# Substitutions in a minibinder against a CspA-family cold shock protein

A phenylalanine on a short helix marked the binding site, with a histidine, tryptophans and acidic loops nearby. The target was a CspA-family cold shock protein from Pseudonocardiaceae, and the design was a 90-residue minibinder. All structures and binding outcomes here came from computational prediction, and none was measured in an assay.

Target sequence: MDHMATANERVHRGKVLQWNEEDGWGIIESPTIDSPIWTHFSTIDPADPNTSPGGYRRLRVNEAVDVTVERAEQDGYHWRATWVKGAQETAS

Starting binder: QNKSKIKIVEKLPKNLKDKKKIKVKNSTFKVKDIKELVLVKEKGYAYIEIKFKNGRTYILPFGKIGKKDEKKIEKLVIREFKKLLRIIKQ

Predicted complex (target, then binder):
Amino acid sequence: MDHMATANERVHRGKVLQWNEEDGWGIIESPTIDSPIWTHFSTIDPADPNTSPGGYRRLRVNEAVDVTVERAEQDGYHWRATWVKGAQETAS
Amino acid sequence: QNKSKIKIVEKLPKNLKDKKKIKVKNSTFKVKDIKELVLVKEKGYAYIEIKFKNGRTYILPFGKIGKKDEKKIEKLVIREFKKLLRIIKQ
């Protein structure tokens, strides 16, 4: 079951600026997208290994990600993620 | 498959009022543009999706559901879901 992520074909590289774990959303920026991207946890690829120890899907601040987006009016943001996954180079 | 995911979908009637608007947080939406409301409990979070006829979605988060707080958050999201439905259908 997945896969809100497949609605947008173009994949952008971004960096997580903020993550609100209490509410399950955060902000991604990308050099190829003109303003910040509002991102809900439900768009995180289910195969992404980046979850919290308590089982909550989350992204970590400063982590590199791959993301697809759509235009949206979401709480003052103009882009919303449709799919996101951590990039390989964030491995430690 | 996501065993922790619960969805309640409420599809709206086609005859909603043309000029009516609904305010959600800091956003205002035309009622006629709304296709359905979805209450979701997923991966320890509760949230409402407002799905529009043009395929777009607005998400209203309600926060984490823990064992201790699950009934409190569940009551809150259900209350808001019913409130939104009532206002939209008026």
């Amino acid at each position: 079951m997945d896969h809100m992520a497949t609605a947008n074909e173009r994949v952008h590289r971004g960096k997580v600026l903020q993550w609100n774990e209490e509410d399950g959303w955060g902000i991604i920026e990308s050099p190829t997208i003109d303003s910040p991207i509002w991102t809900h946890f439900s768009t995180i690829d289910p195969a992404d290994p980046n979850t919290s120890p308590g089982g909550y899907r989350r992204l970590r601040v400063n982590e590199a990600v791959d993301v697809t987006v759509e235009r949206a009016e979401q709480d003052g943001y103009h882009w919303r993620a449709t799919w996101v996954k951590g990039a390989q180079e964030t491995a430690s | 498959q996501n065993k922790s995911k619960i969805k309640i979908v409420e599809k709206l009637p086609k005859n909603l009022k043309d000029k009516k608007k609904i305010k959600v947080k800091n956003s205002t939406f035309k009622v006629k543009d709304i296709k359905e409301l979805v209450l979701v409990k997923e991966k320890g979070y509760a949230y409402i999706e407002i799905k529009f006829k043009n395929g777009r979605t607005y998400i209203l988060p309600f926060g984490k559901i823990g064992k201790k707080d699950e009934k409190k958050i569940e009551k809150l999201v259900i209350r808001e879901f019913k409130k939104l439905l009532r206002i939209i259908k008026q």

At the start, binder Glu42, Lys43, Tyr45 and Tyr47 gathered around that phenylalanine, Phe41. A binder strand carrying Thr57 and Ile59 made backbone hydrogen bonds to target Arg80 and Gln74, while binder Lys64 lay against target Glu21, Glu22 and Tyr56. Every substitution was made in the binder, on the best design so far, called the baseline.

## Mutant 1: Arg47

With arginine in place of Tyr47, predicted binding was much weaker. The tyrosine had rested against target His40 and Phe41, whereas arginine kept only His40. A flat ring probably suited this aromatic pair better than a flexible, charged chain.

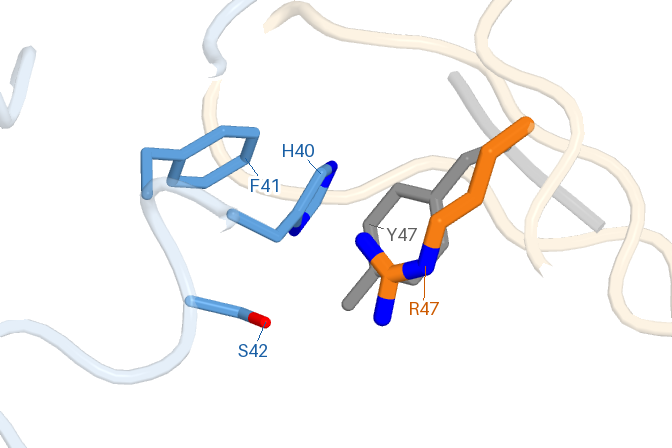
Arginine (orange) in place of Tyr47 (gray), with target His40, Phe41 and Ser42 (blue). In every panel, a dashed line is a polar contact in that particular model; the text counts only contacts that most of the models share.

## Mutant 2: Trp65

Tryptophan in place of Ile65 lowered predicted affinity. Isoleucine had grazed target Tyr56, and the larger ring found no lasting partner. Binder Lys43 also lost target Phe41, so the cost may have been indirect.

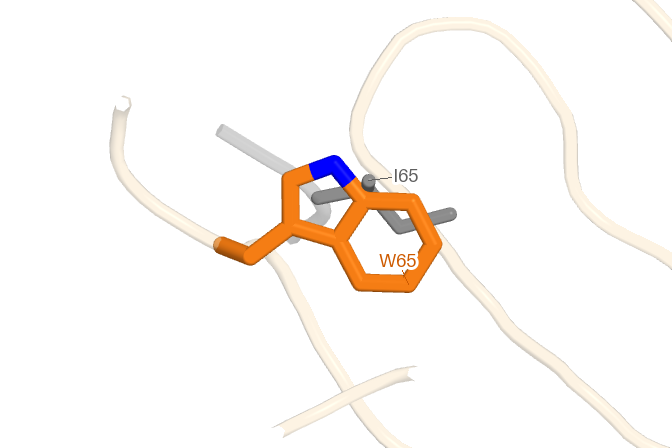
Tryptophan in place of Ile65, with no target residue near enough to draw.

## Mutant 3: Arg64

Computed binding went down with arginine in place of Lys64. Arginine kept the backbone hydrogen bond to target Glu22 and formed a salt bridge with Glu21. Losses elsewhere may have outweighed this, as binder Lys43 and Tyr45 gave up packing against target Phe41 and Glu21, respectively.

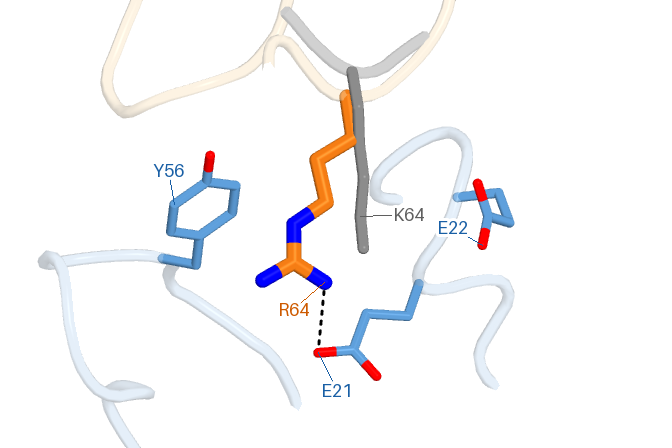
Arginine in place of Lys64, beside target Glu21, Glu22 and Tyr56.

## Mutant 4: Asn5, Thr61 and Met64

Asparagine in place of Lys5, threonine in place of Pro61 and methionine in place of Lys64 gave far lower predicted affinity. Position 5 stayed off the interface, and position 61 traded target Asp23 for His40. Methionine retained target Tyr56 but lost Glu21 and Glu22, a plausible cost that could not be separated from the others.

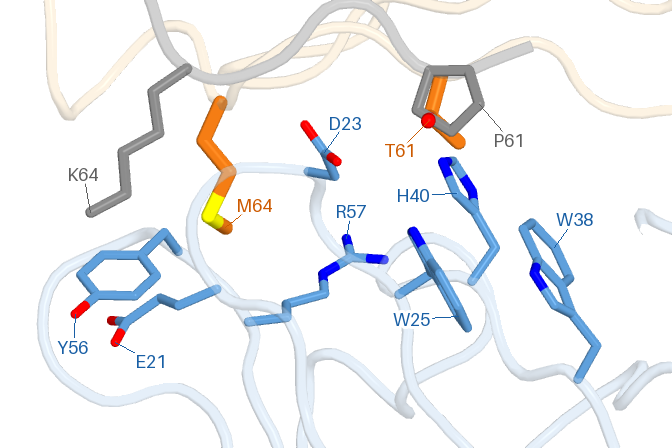
Methionine in place of Lys64 and threonine in place of Pro61, near target Asp23, His40 and Tyr56.

## Mutant 5: Met44, Asp45 and Ala47

Methionine in place of Gly44, aspartate in place of Tyr45 and alanine in place of Tyr47 sent computed binding sharply down. The binder could not be placed reliably. Both tyrosines had contacted target Phe41, and removing them together may have contributed.

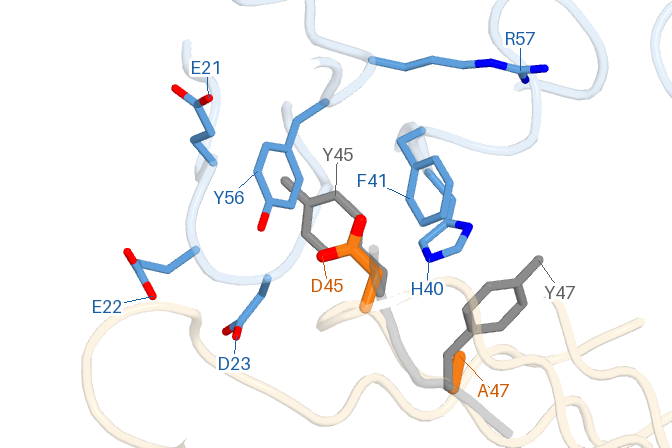
Aspartate in place of Tyr45 and alanine in place of Tyr47, overlaid on the earlier pose near target Asp23, His40 and Phe41.

## Mutant 6: Ser45

Serine in place of Tyr45 weakened predicted binding. Tyrosine had spanned target Glu21, Asp23, Gly24, Phe41 and Tyr56 and hydrogen-bonded to the Glu21 backbone. Serine, apparently too short to do the same, kept only Phe41, and the binder shifted.

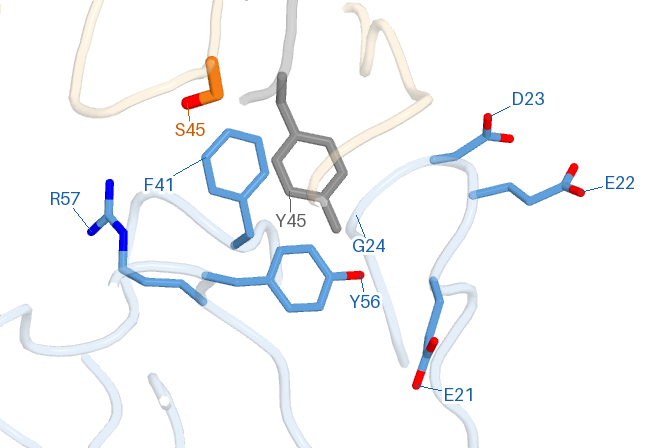
Serine in place of Tyr45, among target Glu21, Gly24, Phe41 and Tyr56.

## Mutant 7: Gln56, Ala58 and Arg64

Predicted affinity was much lower with glutamine in place of Arg56, alanine in place of Tyr58 and arginine in place of Lys64. Position 56 remained marginal, and Arg64 kept the backbone bond to target Glu22. Alanine lacked the tyrosine's packing against target Gln74 and Asp75 and its hydrogen bond to Asp75, which also lost its salt bridge to binder Lys25. Releasing that loop probably mattered, though no substitution was isolated here.

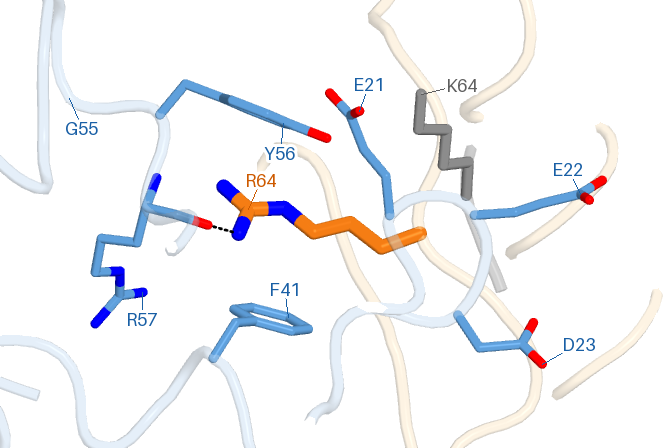
Arginine in place of Lys64, with target Glu21, Glu22, Asp23 and Tyr56.

## Mutant 8: Phe44, Asn45 and His63

With phenylalanine in place of Gly44, asparagine in place of Tyr45 and histidine in place of Gly63, computed binding fell. Phe44 reached target Gly55 and Tyr56, but Asn45 held only target Phe41, and position 63 still just brushed the acidic loop. The binder moved, taking its Glu42 and Lys43 off Phe41.

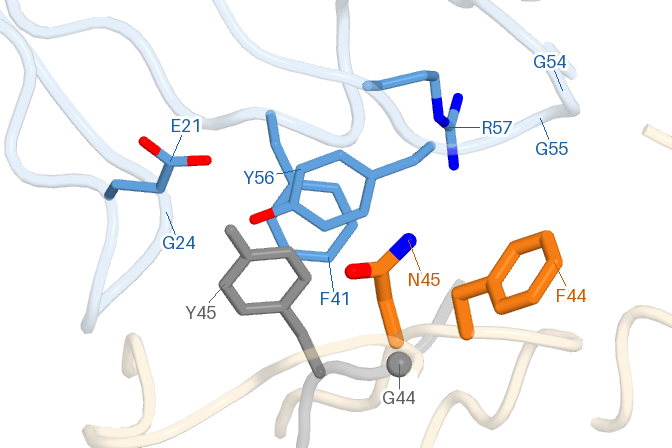
Asparagine in place of Tyr45 and phenylalanine in place of Gly44, near target Phe41, Gly55 and Tyr56.

## Mutant 9: Pro62

Proline in place of Phe62 made predicted binding weaker. Phenylalanine had hardly met target Asp23, while proline reached Phe41 in a shifted pose. Binder Glu42 and Lys43 left that ring, and Tyr45 lost its bond to the target Glu21 backbone. Proline's constrained backbone may have distorted the strand.

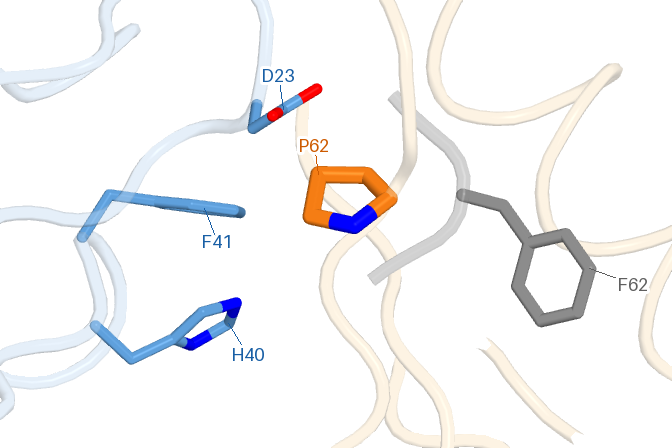
Proline in place of Phe62, with target Asp23, His40 and Phe41.

## Mutant 10: Gln25

Glutamine in place of Lys25 left predicted affinity about unchanged. The salt bridge to target Asp75 disappeared, but binder Asn26 and Ser27 gained hydrogen bonds to it, perhaps compensating. The baseline kept lysine.

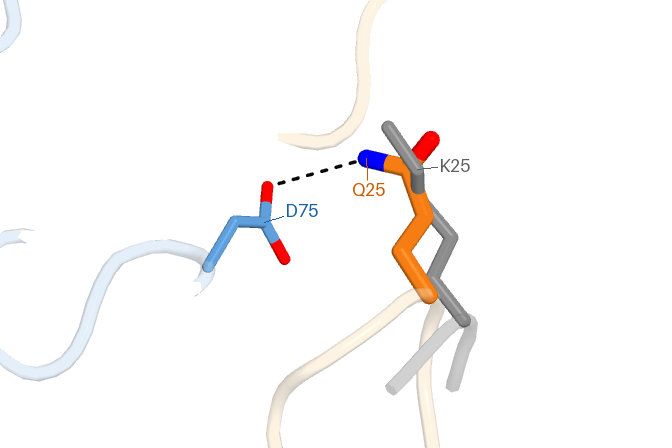
Glutamine in place of Lys25, beside target Asp75.

## Mutant 11: Gln61, Glu64 and Met65

Computed binding dropped steeply with glutamine in place of Pro61, glutamate in place of Lys64 and methionine in place of Ile65. No dependable arrangement emerged. Lysine had faced target Glu21 and Glu22, so charge repulsion was one possible cause.

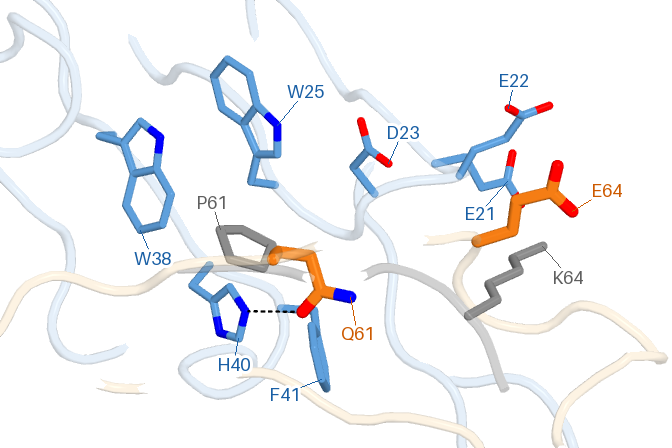
Glutamate in place of Lys64 and glutamine in place of Pro61, near target Glu21, Glu22 and Trp38.

## Mutant 12: Ser64

Serine in place of Lys64 gave lower predicted affinity. The short side chain only skimmed target Glu21 and Tyr56, and the backbone bond to Glu22 vanished. The binder shifted and its Tyr45 lost the bond to the Glu21 backbone, suggesting that lysine had helped to position this region.

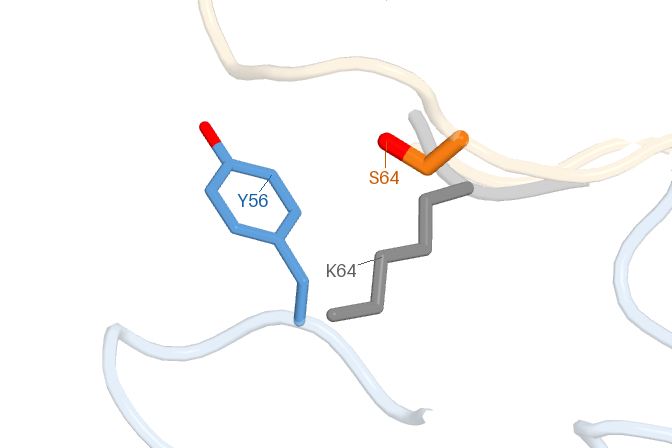
Serine in place of Lys64 near target Tyr56, with the old binder overlaid on the new pose.

## Mutant 13: Tyr64

Predicted binding was weaker with tyrosine in place of Lys64. The ring lay against target Tyr56 but lost Glu21 and Glu22, as methionine had. Neutral bulk seemed a poor match for the acidic loop.

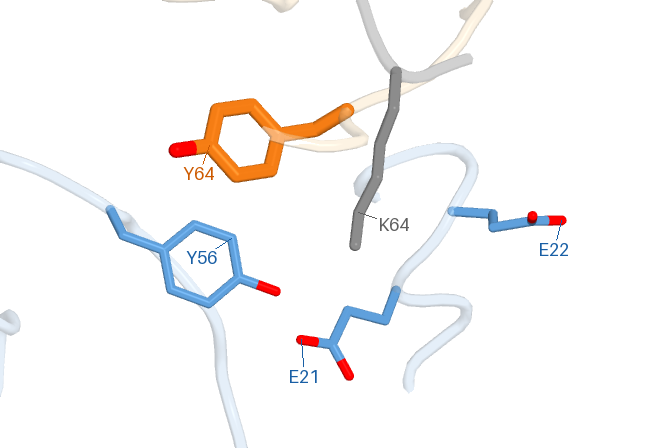
Tyrosine in place of Lys64, beside target Glu21, Glu22 and Tyr56.

## Mutant 14: Lys42, Tyr56 and Lys59

Lysine in place of Glu42, tyrosine in place of Arg56 and lysine in place of Ile59 greatly lowered predicted affinity. The complex was too uncertain to read contacts from. One possible cost was putting a charge where isoleucine had covered target Trp38 and His40.

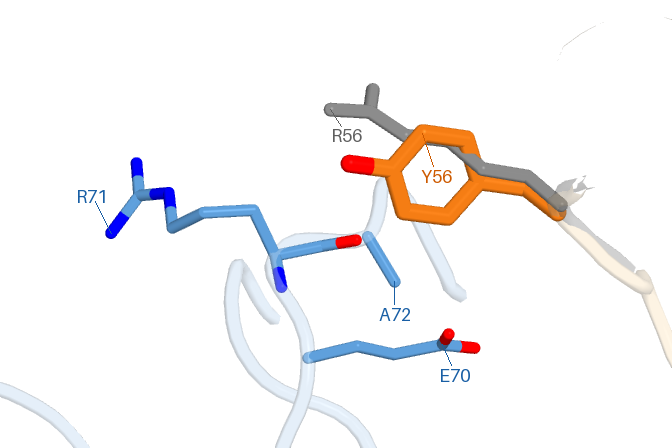
Tyrosine in place of Arg56, overlaid on the earlier pose near target Glu70, Arg71 and Ala72.

## Mutant 15: Gln43

With glutamine in place of Lys43, computed binding went up. Glutamine kept the packing against target Phe41 and Arg57, added Tyr56, and hydrogen-bonded to both the backbone and side chain of Arg57. Binder Glu42 gained a salt bridge to that arginine too. A neutral amide, able to donate and accept hydrogen bonds, probably suited Arg57 better than another positive charge. This mutant became the baseline.

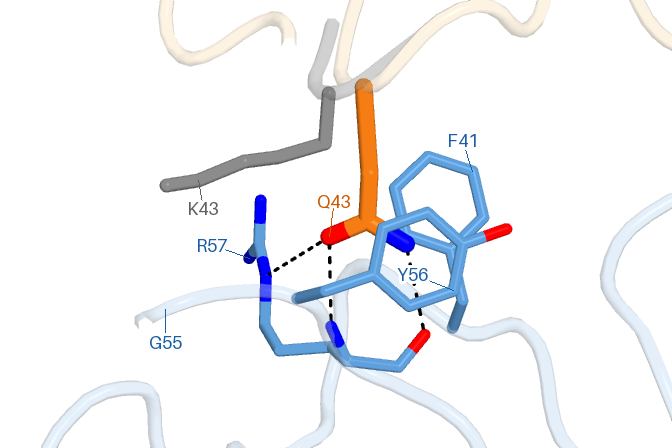
Glutamine in place of Lys43, with target Phe41, Gly55, Tyr56 and Arg57.

## Mutant 16: Tyr42, Ile43 and Asp56

Tyrosine in place of Glu42, isoleucine in place of Gln43 and aspartate in place of Arg56 weakened predicted binding. Tyr42 met target Phe41 and Ser42, but neither it nor Ile43 kept the polar links to target Arg57. Asp56 also lost the baseline arginine's salt bridge to target Glu70 and hydrogen bond to the Arg71 backbone.

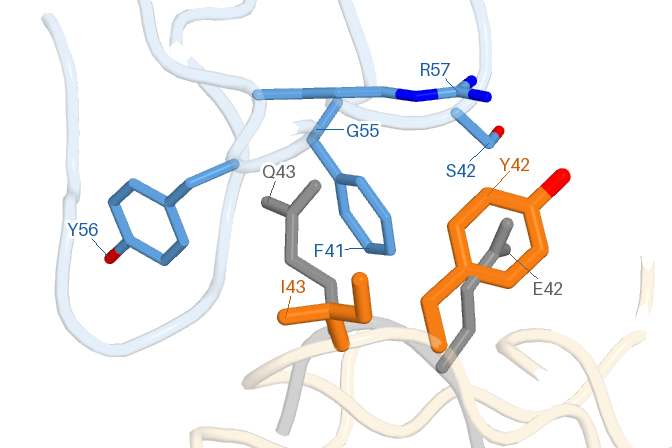
Tyrosine in place of Glu42 and isoleucine in place of Gln43, near target Phe41, Ser42 and Arg57.

## Mutant 17: Lys43, His45 and Phe59

Predicted affinity was far lower with lysine in place of Gln43, histidine in place of Tyr45 and phenylalanine in place of Ile59. Lysine exchanged the glutamine's contacts for a bond to the target Gly54 backbone. Histidine still bonded to the target Glu21 backbone but lost the hydrogen bonds to the Glu21 and Tyr56 side chains. Phe59 added target Arg80, apparently too little to compensate.

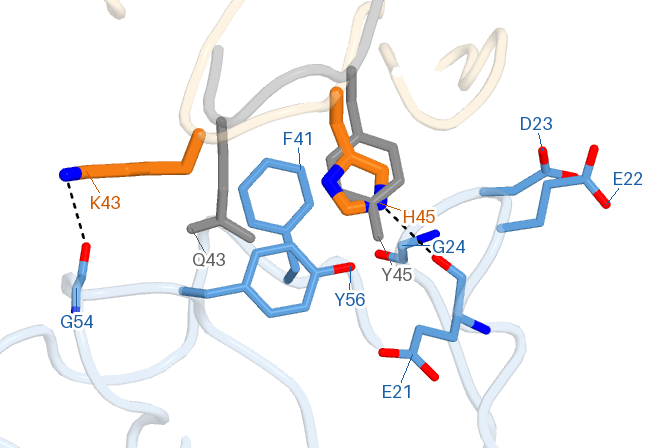
Histidine in place of Tyr45 and lysine in place of Gln43, near target Glu21, Phe41, Gly54 and Tyr56.

## Mutant 18: Val45

Valine in place of Tyr45 brought computed binding down. Like serine, it touched only target Phe41, losing the bonds to Glu21 and Tyr56 and the packing against Asp23 and Gly24. Hydrophobicity seemed no substitute for the tyrosine's reach and hydroxyl.

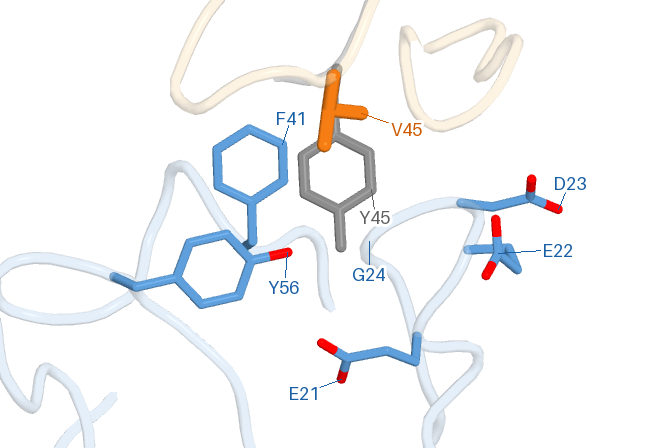
Valine in place of Tyr45, among target Glu21, Asp23, Phe41 and Tyr56.

## Mutant 19: Ile21, Tyr59 and Arg64

Isoleucine in place of Lys21, tyrosine in place of Ile59 and arginine in place of Lys64 made predicted binding stronger. Binder position 21 stayed off the interface. Tyr59 kept target Trp38, His40 and the backbone bond to Gln74, and added packing against Arg80. Arg64 preserved the baseline lysine's polar links to target Glu21, Glu22 and Tyr56 and added packing against Glu22. All three were carried forward, with credit unresolved, since Arg64 alone had lowered predicted affinity in the starting design.

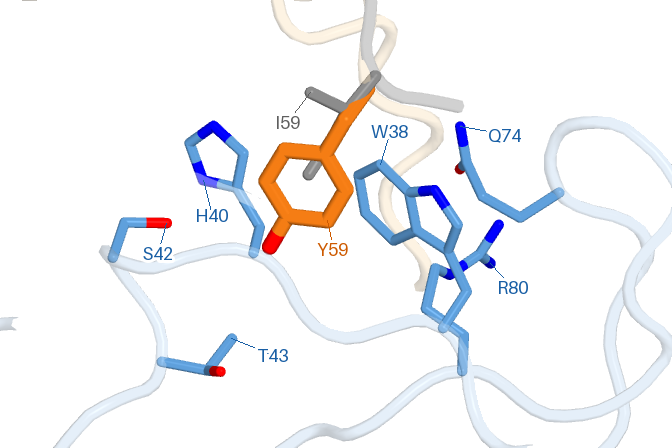
Tyrosine in place of Ile59, with target Trp38, His40, Gln74 and Arg80.

## The final design and what the target favored

Mutant 19 was the best design, with far stronger predicted binding than the start. It carried Ile21, Gln43, Tyr59 and Arg64.

Final binder: QNKSKIKIVEKLPKNLKDKKIIKVKNSTFKVKDIKELVLVKEQGYAYIEIKFKNGRTYYLPFGRIGKKDEKKIEKLVIREFKKLLRIIKQ

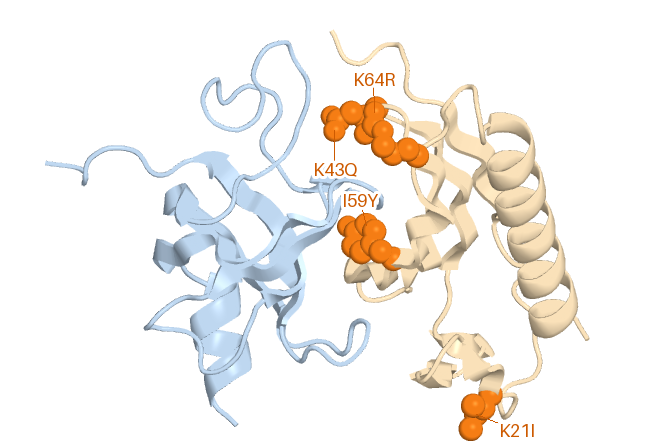
The final complex, with the target pale blue, the binder pale orange and side chains changed from the start as orange spheres.

The predictions favored tyrosines at binder positions 45 and 47 around target Phe41, the first reaching the acidic loop and the second covering His40. Beside target Arg57 they favored glutamine at 43, the only substitution to raise predicted affinity alone, with glutamate at 42 supplying a salt bridge. Position 64 did best with a long, positive side chain facing target Glu21 and Glu22, although arginine was never shown to beat lysine by itself.

Along the binder strand, evidence from combined substitutions pointed to arginine at 56 for target Glu70, tyrosine at 58 for target Gln74 and Asp75, and a large uncharged residue at 59 over target Trp38 and His40. The predictions argued against small side chains at 45, arginine at 47, proline at 62, neutral or acidic residues at 64 and tryptophan at 65.